Q: The site on this Chironomus acylphosphatase is a helical surface mixing charged and greasy side chains, beside a loop with exposed backbone groups. How does a nanobody cover the greasy parts while giving the polar ones partners?

A: That is what each swap probes, always against the working design, the best one so far. All structures and outcomes here are model predictions rather than experimental results.

Q: The target is: MGMDDTNLLVQCDFEVYGHVQGVGFTKHCRDNCLNAGIHGWVKNSKKGTIVGKMQGLKPEVDKMVEWLRHIGCPGSKIEKCEFENWNTINRVDYKDFEIRF

The starting nanobody is: EVQLVESGGGLVRAGGSLRLSCAASLRSSSIIILAMGWFRQDPGKEREFVAAIRSDDDYASYPDSVKGRFTISKDNARNAVYLQMNNLKPEDTAVYYCAVYTYDTRYPPFYIYWGQGTQVTVSS

Folding the sequences together gives this model.
């Protein structure tokens, strides 16, 4: 289908499992998202995962999805990554991308 | 800004082996390779992740479909990545694409560069 999706805004929630806390994952995630113009937040969860929400242009969110699934930050070991609540949106709900506590 | 040269595909019988190679040439010193890897795609299907290896350590990741049969390795001095594929099966038939994950300090955010692909065909 020949839709031009370079201007399409999307969102999703994510959760990253593995050896992902205590290795700077949230800082790298925030820096990558800010550089990509992606809005939202990321945090360390109480169960040892990284959780967050991304809102941005589809090409940029897709690249972050690849990073979250397969690459990660130095020192991390990603066992799996889950994505939920995928949809298109009309506007972002966050001013920037921040680390939550 | 990144040129990729892939090789090593071909036709092989089930149970056989192939080794894919990919070398990246960087056009600028501002480009930093974060990881290199491989994806594969059959016509009419979605692209499938096969393997990746980070540049700054040796962490490698694989999906269950190839774990234990495929091994990714790297040569950082040559900006090269290799995929050793053993015990090949007909379902491994696909075009295999080299992927290079980069960060450019001049132009955030990061980029993924793709090779042109090399055909791997596994006959019964």

Numbering runs sequentially along each chain, with no antibody scheme. Is the binder swap F110M harmful or helpful to the complex?

A: Helpful, by prediction, so it enters the working design. In CDR3, methionine keeps phenylalanine's backbone hydrogen bond to the target's K63 and still rests against K63 and W67. The flexible chain may fit that helix better, though the contacts show no difference.

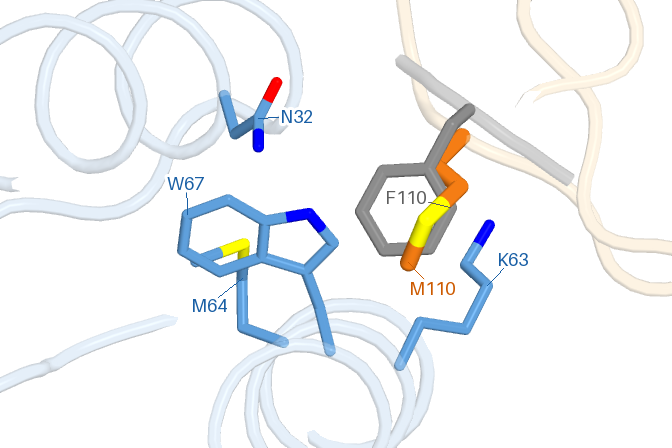
F110M beside target N32, K63, M64 and W67, with the old side chain gray, the new one orange and target residues blue. These views use one predicted model apiece and draw its polar contacts as dashes; the text goes by what most predictions agree on, which may be fewer bonds.

Q: Does D57E weaken or strengthen the association?

A: It weakens it greatly in the prediction, so D57 stays. This CDR2 aspartate hydrogen-bonds to the target's G75 backbone, whereas glutamate only grazes S76 and K77. Binder S61 also loses its bond to target H70, and binder I112 leaves target E66. The longer chain may fit poorly.

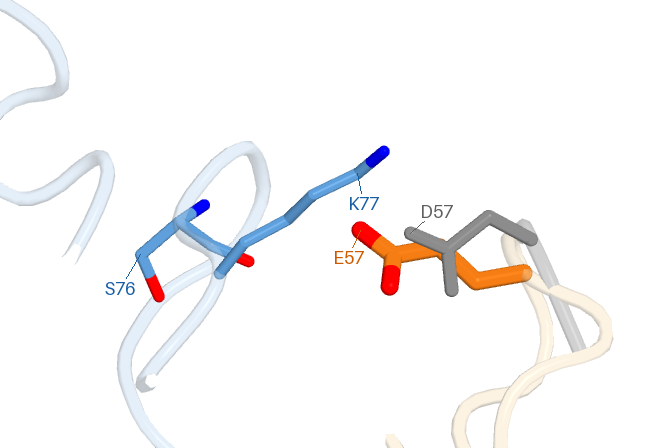
D57E near target S76 and K77, with the old binder laid onto the new pose.

Q: Would you expect Y59L to help the binder engage?

A: No, it should hinder engagement severely, and is dropped. Y59, in CDR2, lies against the target's K77 and hydrogen-bonds to the I78 backbone. Leucine has neither ring nor hydroxyl, but the variant cannot be placed reliably, so the cause is uncertain.

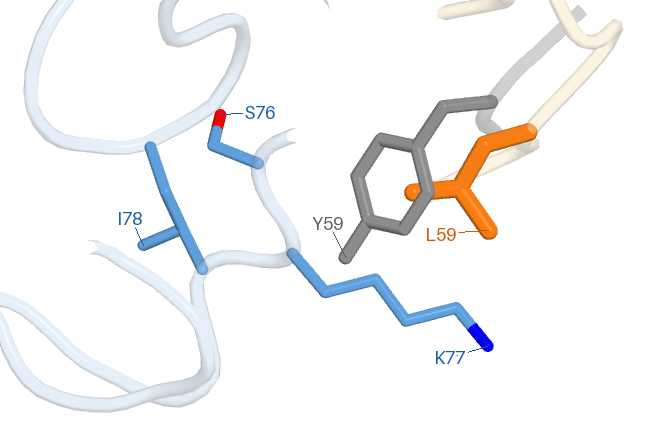
Y59L with target S76, K77 and I78.

Q: So if I introduce R54G, D56N and Y59S together, does binding go down?

A: Yes, predicted binding drops sharply, and none is kept. In CDR2, R54 hydrogen-bonds to the target's backbone at I71, C73 and S76, D56 touches target P74, and Y59 covers target K77. Much of that chemistry is removed, and no dependable pose emerges. No single swap can be blamed.

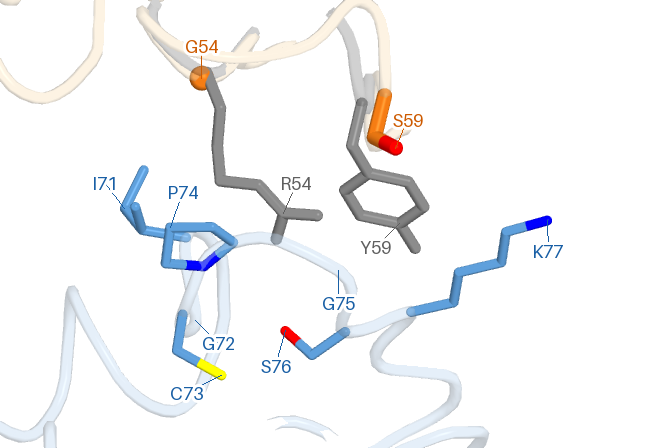
R54G and Y59S by target residues I71 to K77, with the variant laid onto the earlier pose.

Q: Is Y101F harmful or helpful?

A: The prediction says helpful, and it carries forward. This CDR3 ring keeps its contact with the target's I71 and now also meets E66. Shedding the hydroxyl probably lets it settle closer without burying a polar group.

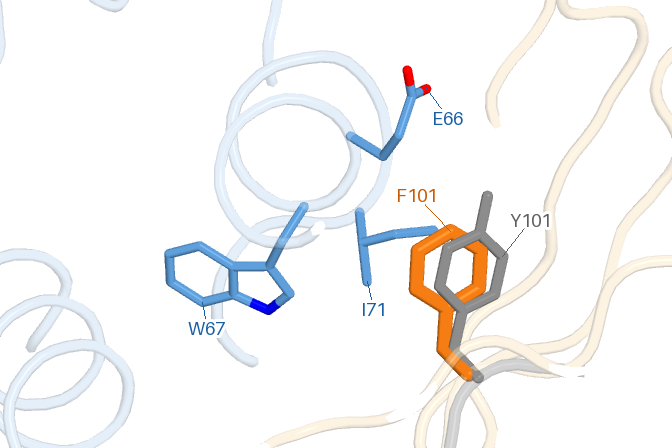
Y101F with target E66, W67 and I71.

Q: Does F101R weaken or strengthen the association?

A: It is predicted to weaken it badly, so F101 stays. The ring's contacts with target E66 and I71 give way to an uncertain pose. Arginine could in principle pair with E66, but this spot seems to prefer a nonpolar ring.

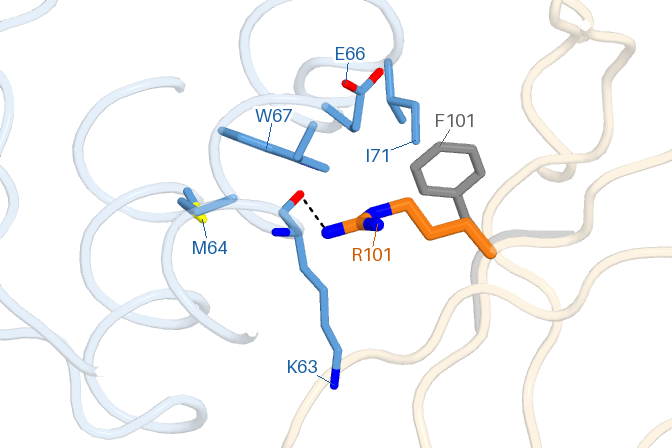
F101R with target K63, E66, W67 and I71.

Q: Would you expect Y59Q to help?

A: No, it should hinder engagement, and is set aside. Tyrosine lies along the target's K77, while glutamine merely brushes S76 and K77. A flat ring likely covers lysine's hydrocarbon stem better.

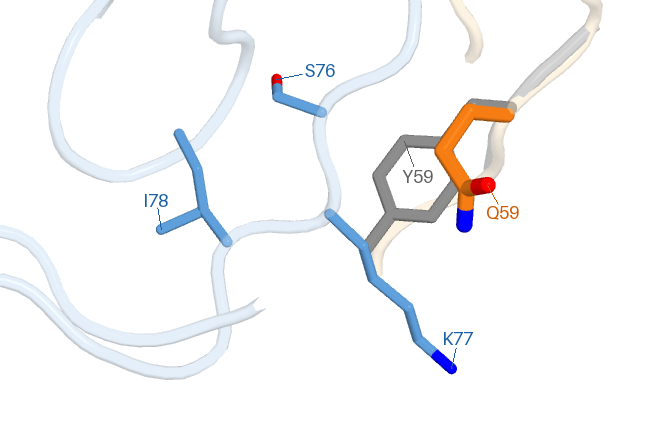
Y59Q with target S76, K77 and I78.

Q: If I introduce Y59S alone, does binding go down?

A: Yes, modelled binding falls steeply, so tyrosine remains. Serine loses the target's K77 and scarcely reaches S76, and binder R54 loses a hydrogen bond to S76. The ring may also support its CDR2 neighbour.

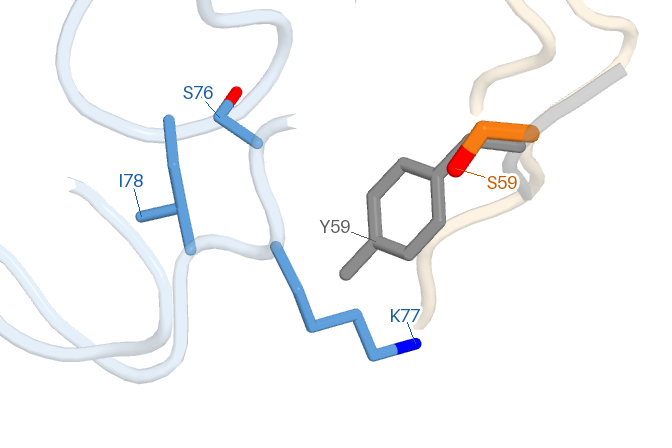
Y59S with target S76, K77 and I78.

Q: Is D57E harmful or helpful now that the working design has F101?

A: Very harmful again in the prediction, and it is discarded. This time glutamate keeps aspartate's hydrogen bond to the target's G75 backbone, so the contacts do not explain the loss.

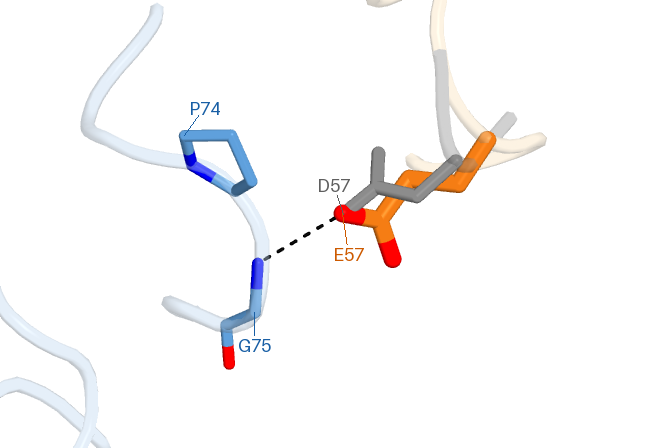
D57E with target P74 and G75.

Q: Does Y111N weaken or strengthen the association?

A: It is predicted to strengthen it, and joins the working design. Both residues at this CDR3 position only skim the target's K63. A small polar group may suit the lysine's surroundings, but the contacts offer no clear reason.

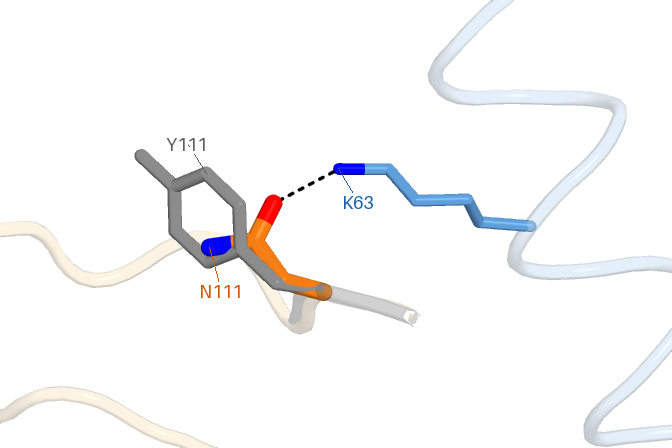
Y111N beside target K63.

Q: Would you expect A35V, M110D and N111W together to help?

A: No, they should hinder engagement greatly, and all are dropped. Beforehand, A35 in CDR1 touches the target's I71, M110 meets target K63 and W67, and N111 skims K63. The variant has no trustworthy pose. Added bulk or buried charge could be responsible, but this step cannot separate them.

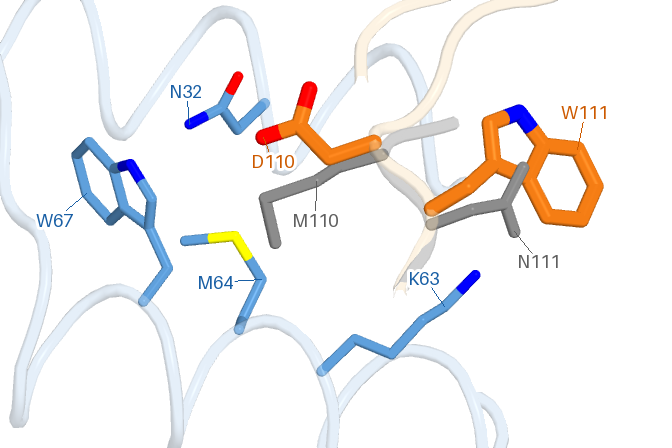
M110D and N111W near target K63, M64 and W67, with the variant laid onto the earlier pose.

Q: So if I introduce F101N, does binding go down?

A: Yes, it is computed to drop heavily, and F101 is retained. Asparagine still touches the target's I71 but loses E66, and binder M110 no longer leans on target K63. A small amide apparently cannot fill the ring's space.

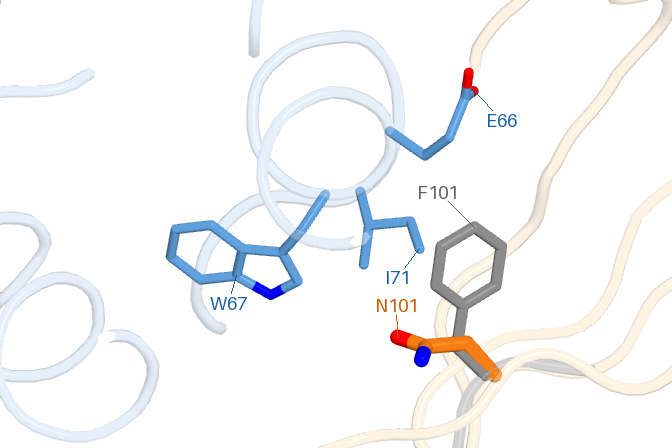
F101N with target E66, W67 and I71.

Q: Are D56S, Y59W and P109K together harmful or helpful?

A: Helpful, as modelled, and all three carry forward. In CDR2, S56 sits against the target's P74, which aspartate by now only grazes. W59 spreads beyond tyrosine's contact with target K77 to H70, I71 and I78. In CDR3, K109 trades proline's contacts with target N35 and A36 for a salt bridge to E60, though it lies near the like-charged K63.

Elsewhere, binder framework residue F39 gains contact with target E66. Binder S61 and M110 lose hydrogen bonds to target H70 and K63 respectively, and binder P108 eases off target N35. The broader ring and the salt bridge are plausible gains, but no swap is isolated.

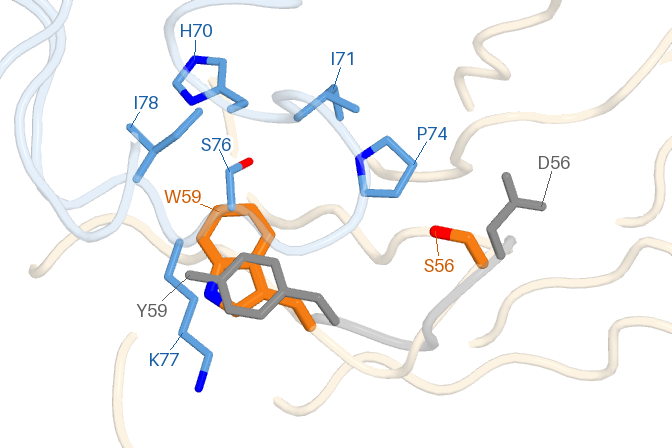
Y59W and D56S with target H70, I71, P74, K77 and I78.

Q: Does P108R weaken or strengthen the association?

A: It does neither in the prediction, so P108 stays. This CDR3 proline has only slight contact with the target's N35, and the arginine variant adds a backbone hydrogen bond there. At the interface's edge, such a bond may merely replace one to water.

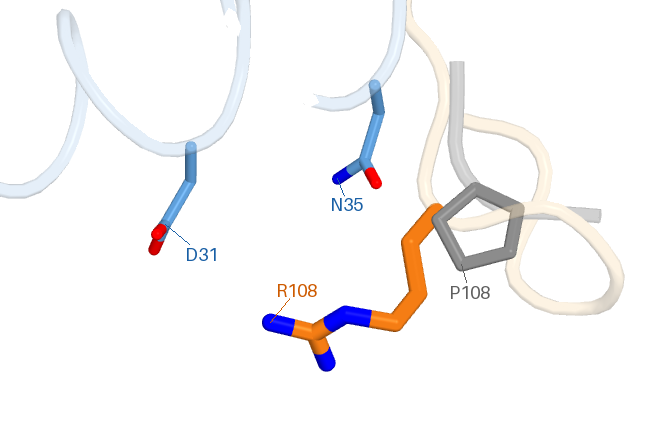
P108R with target D31 and N35.

Q: Would you expect S56R, D57S and K109R together to help?

A: No, they should hinder engagement severely, and none is kept. R56 loses serine's contact with target P74 and finds no stable partner. S57 loses aspartate's bond to target G75 and just brushes P74. R109, like lysine, bridges to target E60 near K63. Binder F39 shifts from target E66 to H70, and binder R54 gains a bond to the P74 backbone. The CDR2 losses look the likelier cause, though that is inference.

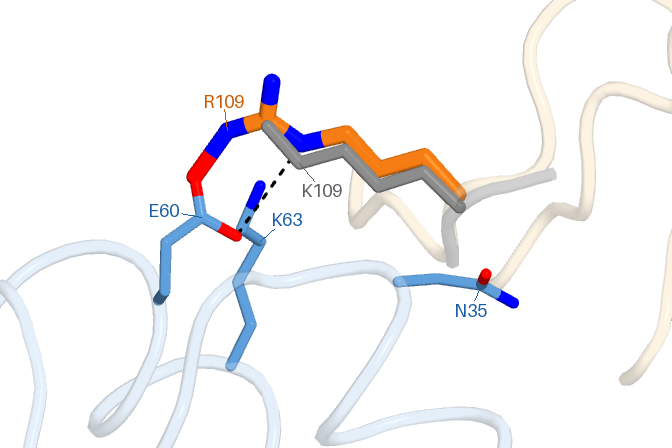
K109R with target N35, E60 and K63.

Q: If I introduce M110D alone, does binding go down?

A: Yes, predicted binding plunges, so M110 remains. Methionine nestles against the target's K63, M64 and W67. Aspartate has only a backbone hydrogen bond to K63, and binder P108 returns to target N35. Despite the nearby lysine, this patch seems to need a hydrophobic side chain.

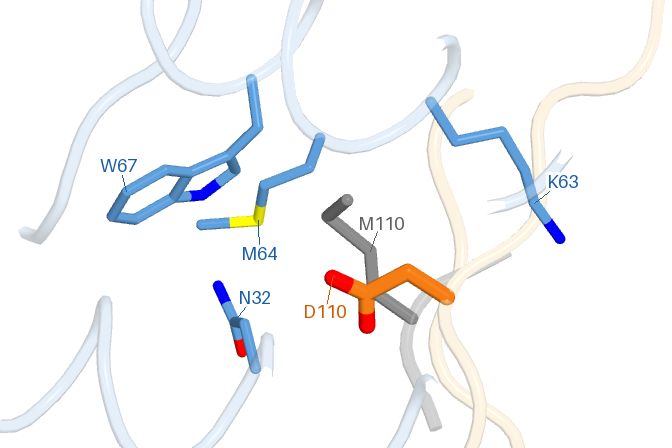
M110D with target N32, K63, M64 and W67.

Q: Is R54W harmful or helpful?

A: Very harmful by prediction, and it is rejected. Tryptophan touches the target's I71, C73 and P74 but makes none of arginine's hydrogen bonds to I71, C73 and S76. Binder S56 and D57 lose their hold on the loop, while F39 moves from target E66 to H70 and P108 meets target N35. Bulk apparently cannot replace donors facing backbone carbonyls.

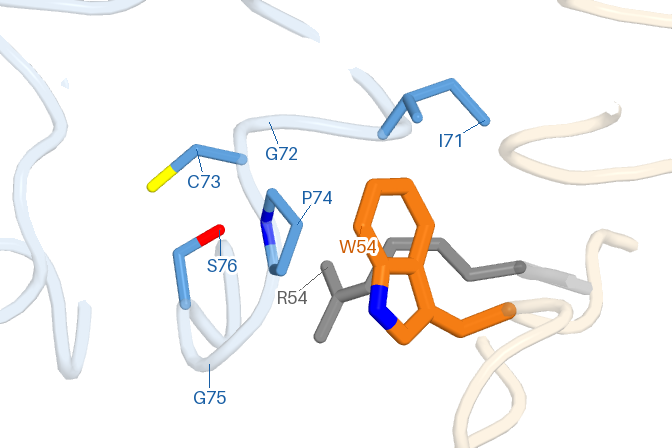
R54W with target residues I71 to S76.

Q: Does R54K weaken or strengthen the association?

A: It is predicted to weaken it, less severely than tryptophan, so R54 stays. Lysine keeps the hydrogen bonds but loses arginine's snug fit against target I71 and C73. Binder S56, D57 and W59 lose contacts with target P74, G75 and I71 respectively. Arginine's flat head probably supplies shape as well as donors.

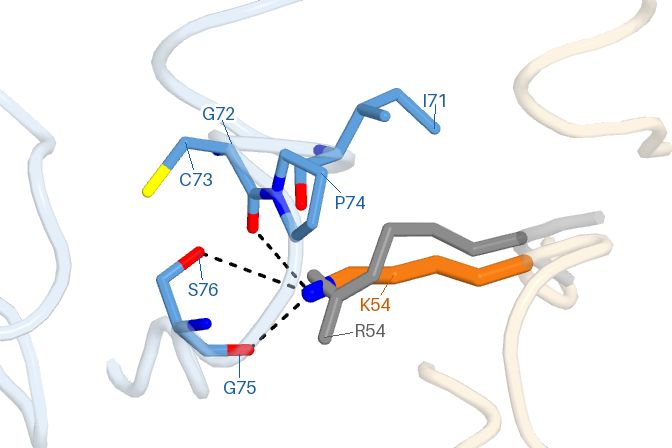
R54K with target residues I71 to S76.

Q: Would you expect S56A to help?

A: No, predicted engagement seems unaffected, and S56 stays. Alanine rests against the target's P74 just as serine does, suggesting the hydroxyl matters little.

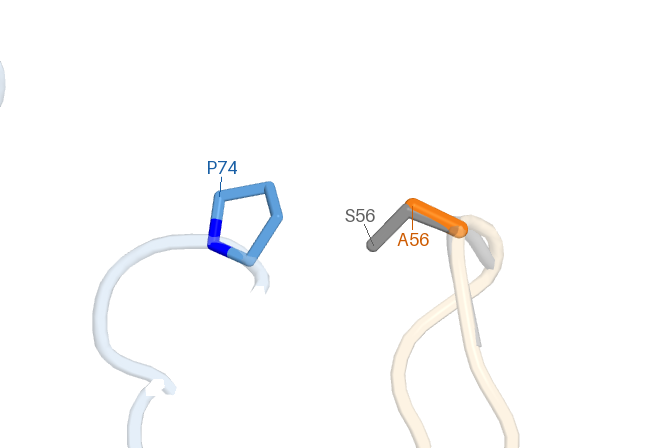
S56A beside target P74.

Q: Which design comes out best?

A: The one carrying D56S, Y59W, Y101F, P109K, F110M and Y111N. It is predicted to bind far better than the start, with a confidently modelled interface in which N111 hydrogen-bonds to the target's K63.

Its sequence is: EVQLVESGGGLVRAGGSLRLSCAASLRSSSIIILAMGWFRQDPGKEREFVAAIRSSDDWASYPDSVKGRFTISKDNARNAVYLQMNNLKPEDTAVYYCAVFTYDTRYPKMNIYWGQGTQVTVSS

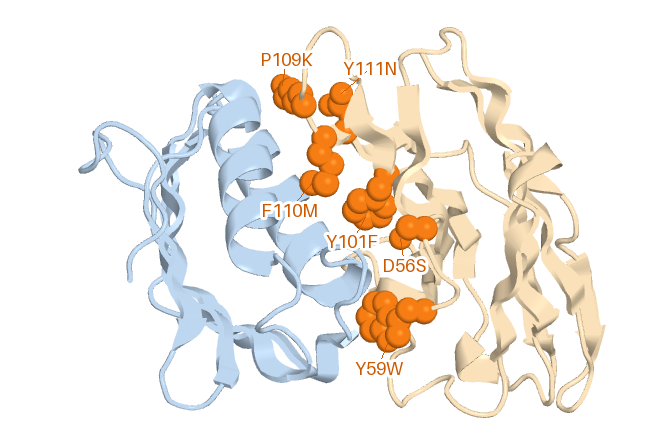
The whole final complex, with the target pale blue, the binder pale orange and side chains that differ from the start as orange spheres.

Q: What does this target want from a binder?

A: At the target's I71 to S76 loop, the predictions favor arginine at binder position 54 to bond with the backbone, a small residue at 56 against P74, and aspartate at 57 for G75. Binder position 59 does best with an aromatic ring over target K77.

Along the target's helix, they favor phenylalanine at binder position 101 against E66 and I71, methionine at 110 over K63, M64 and W67, and asparagine at 111. Lysine at 109 reaches target E60 but, like tryptophan at 59, is supported only as part of a group. Binder A35, F39, F49 and I112 complete the contact surface.

They argue against replacing the binder's R54, lengthening D57 to glutamate, removing the ring at 59, or putting polar or charged side chains at 101 and 110, even where an opposite charge on the target lies close by.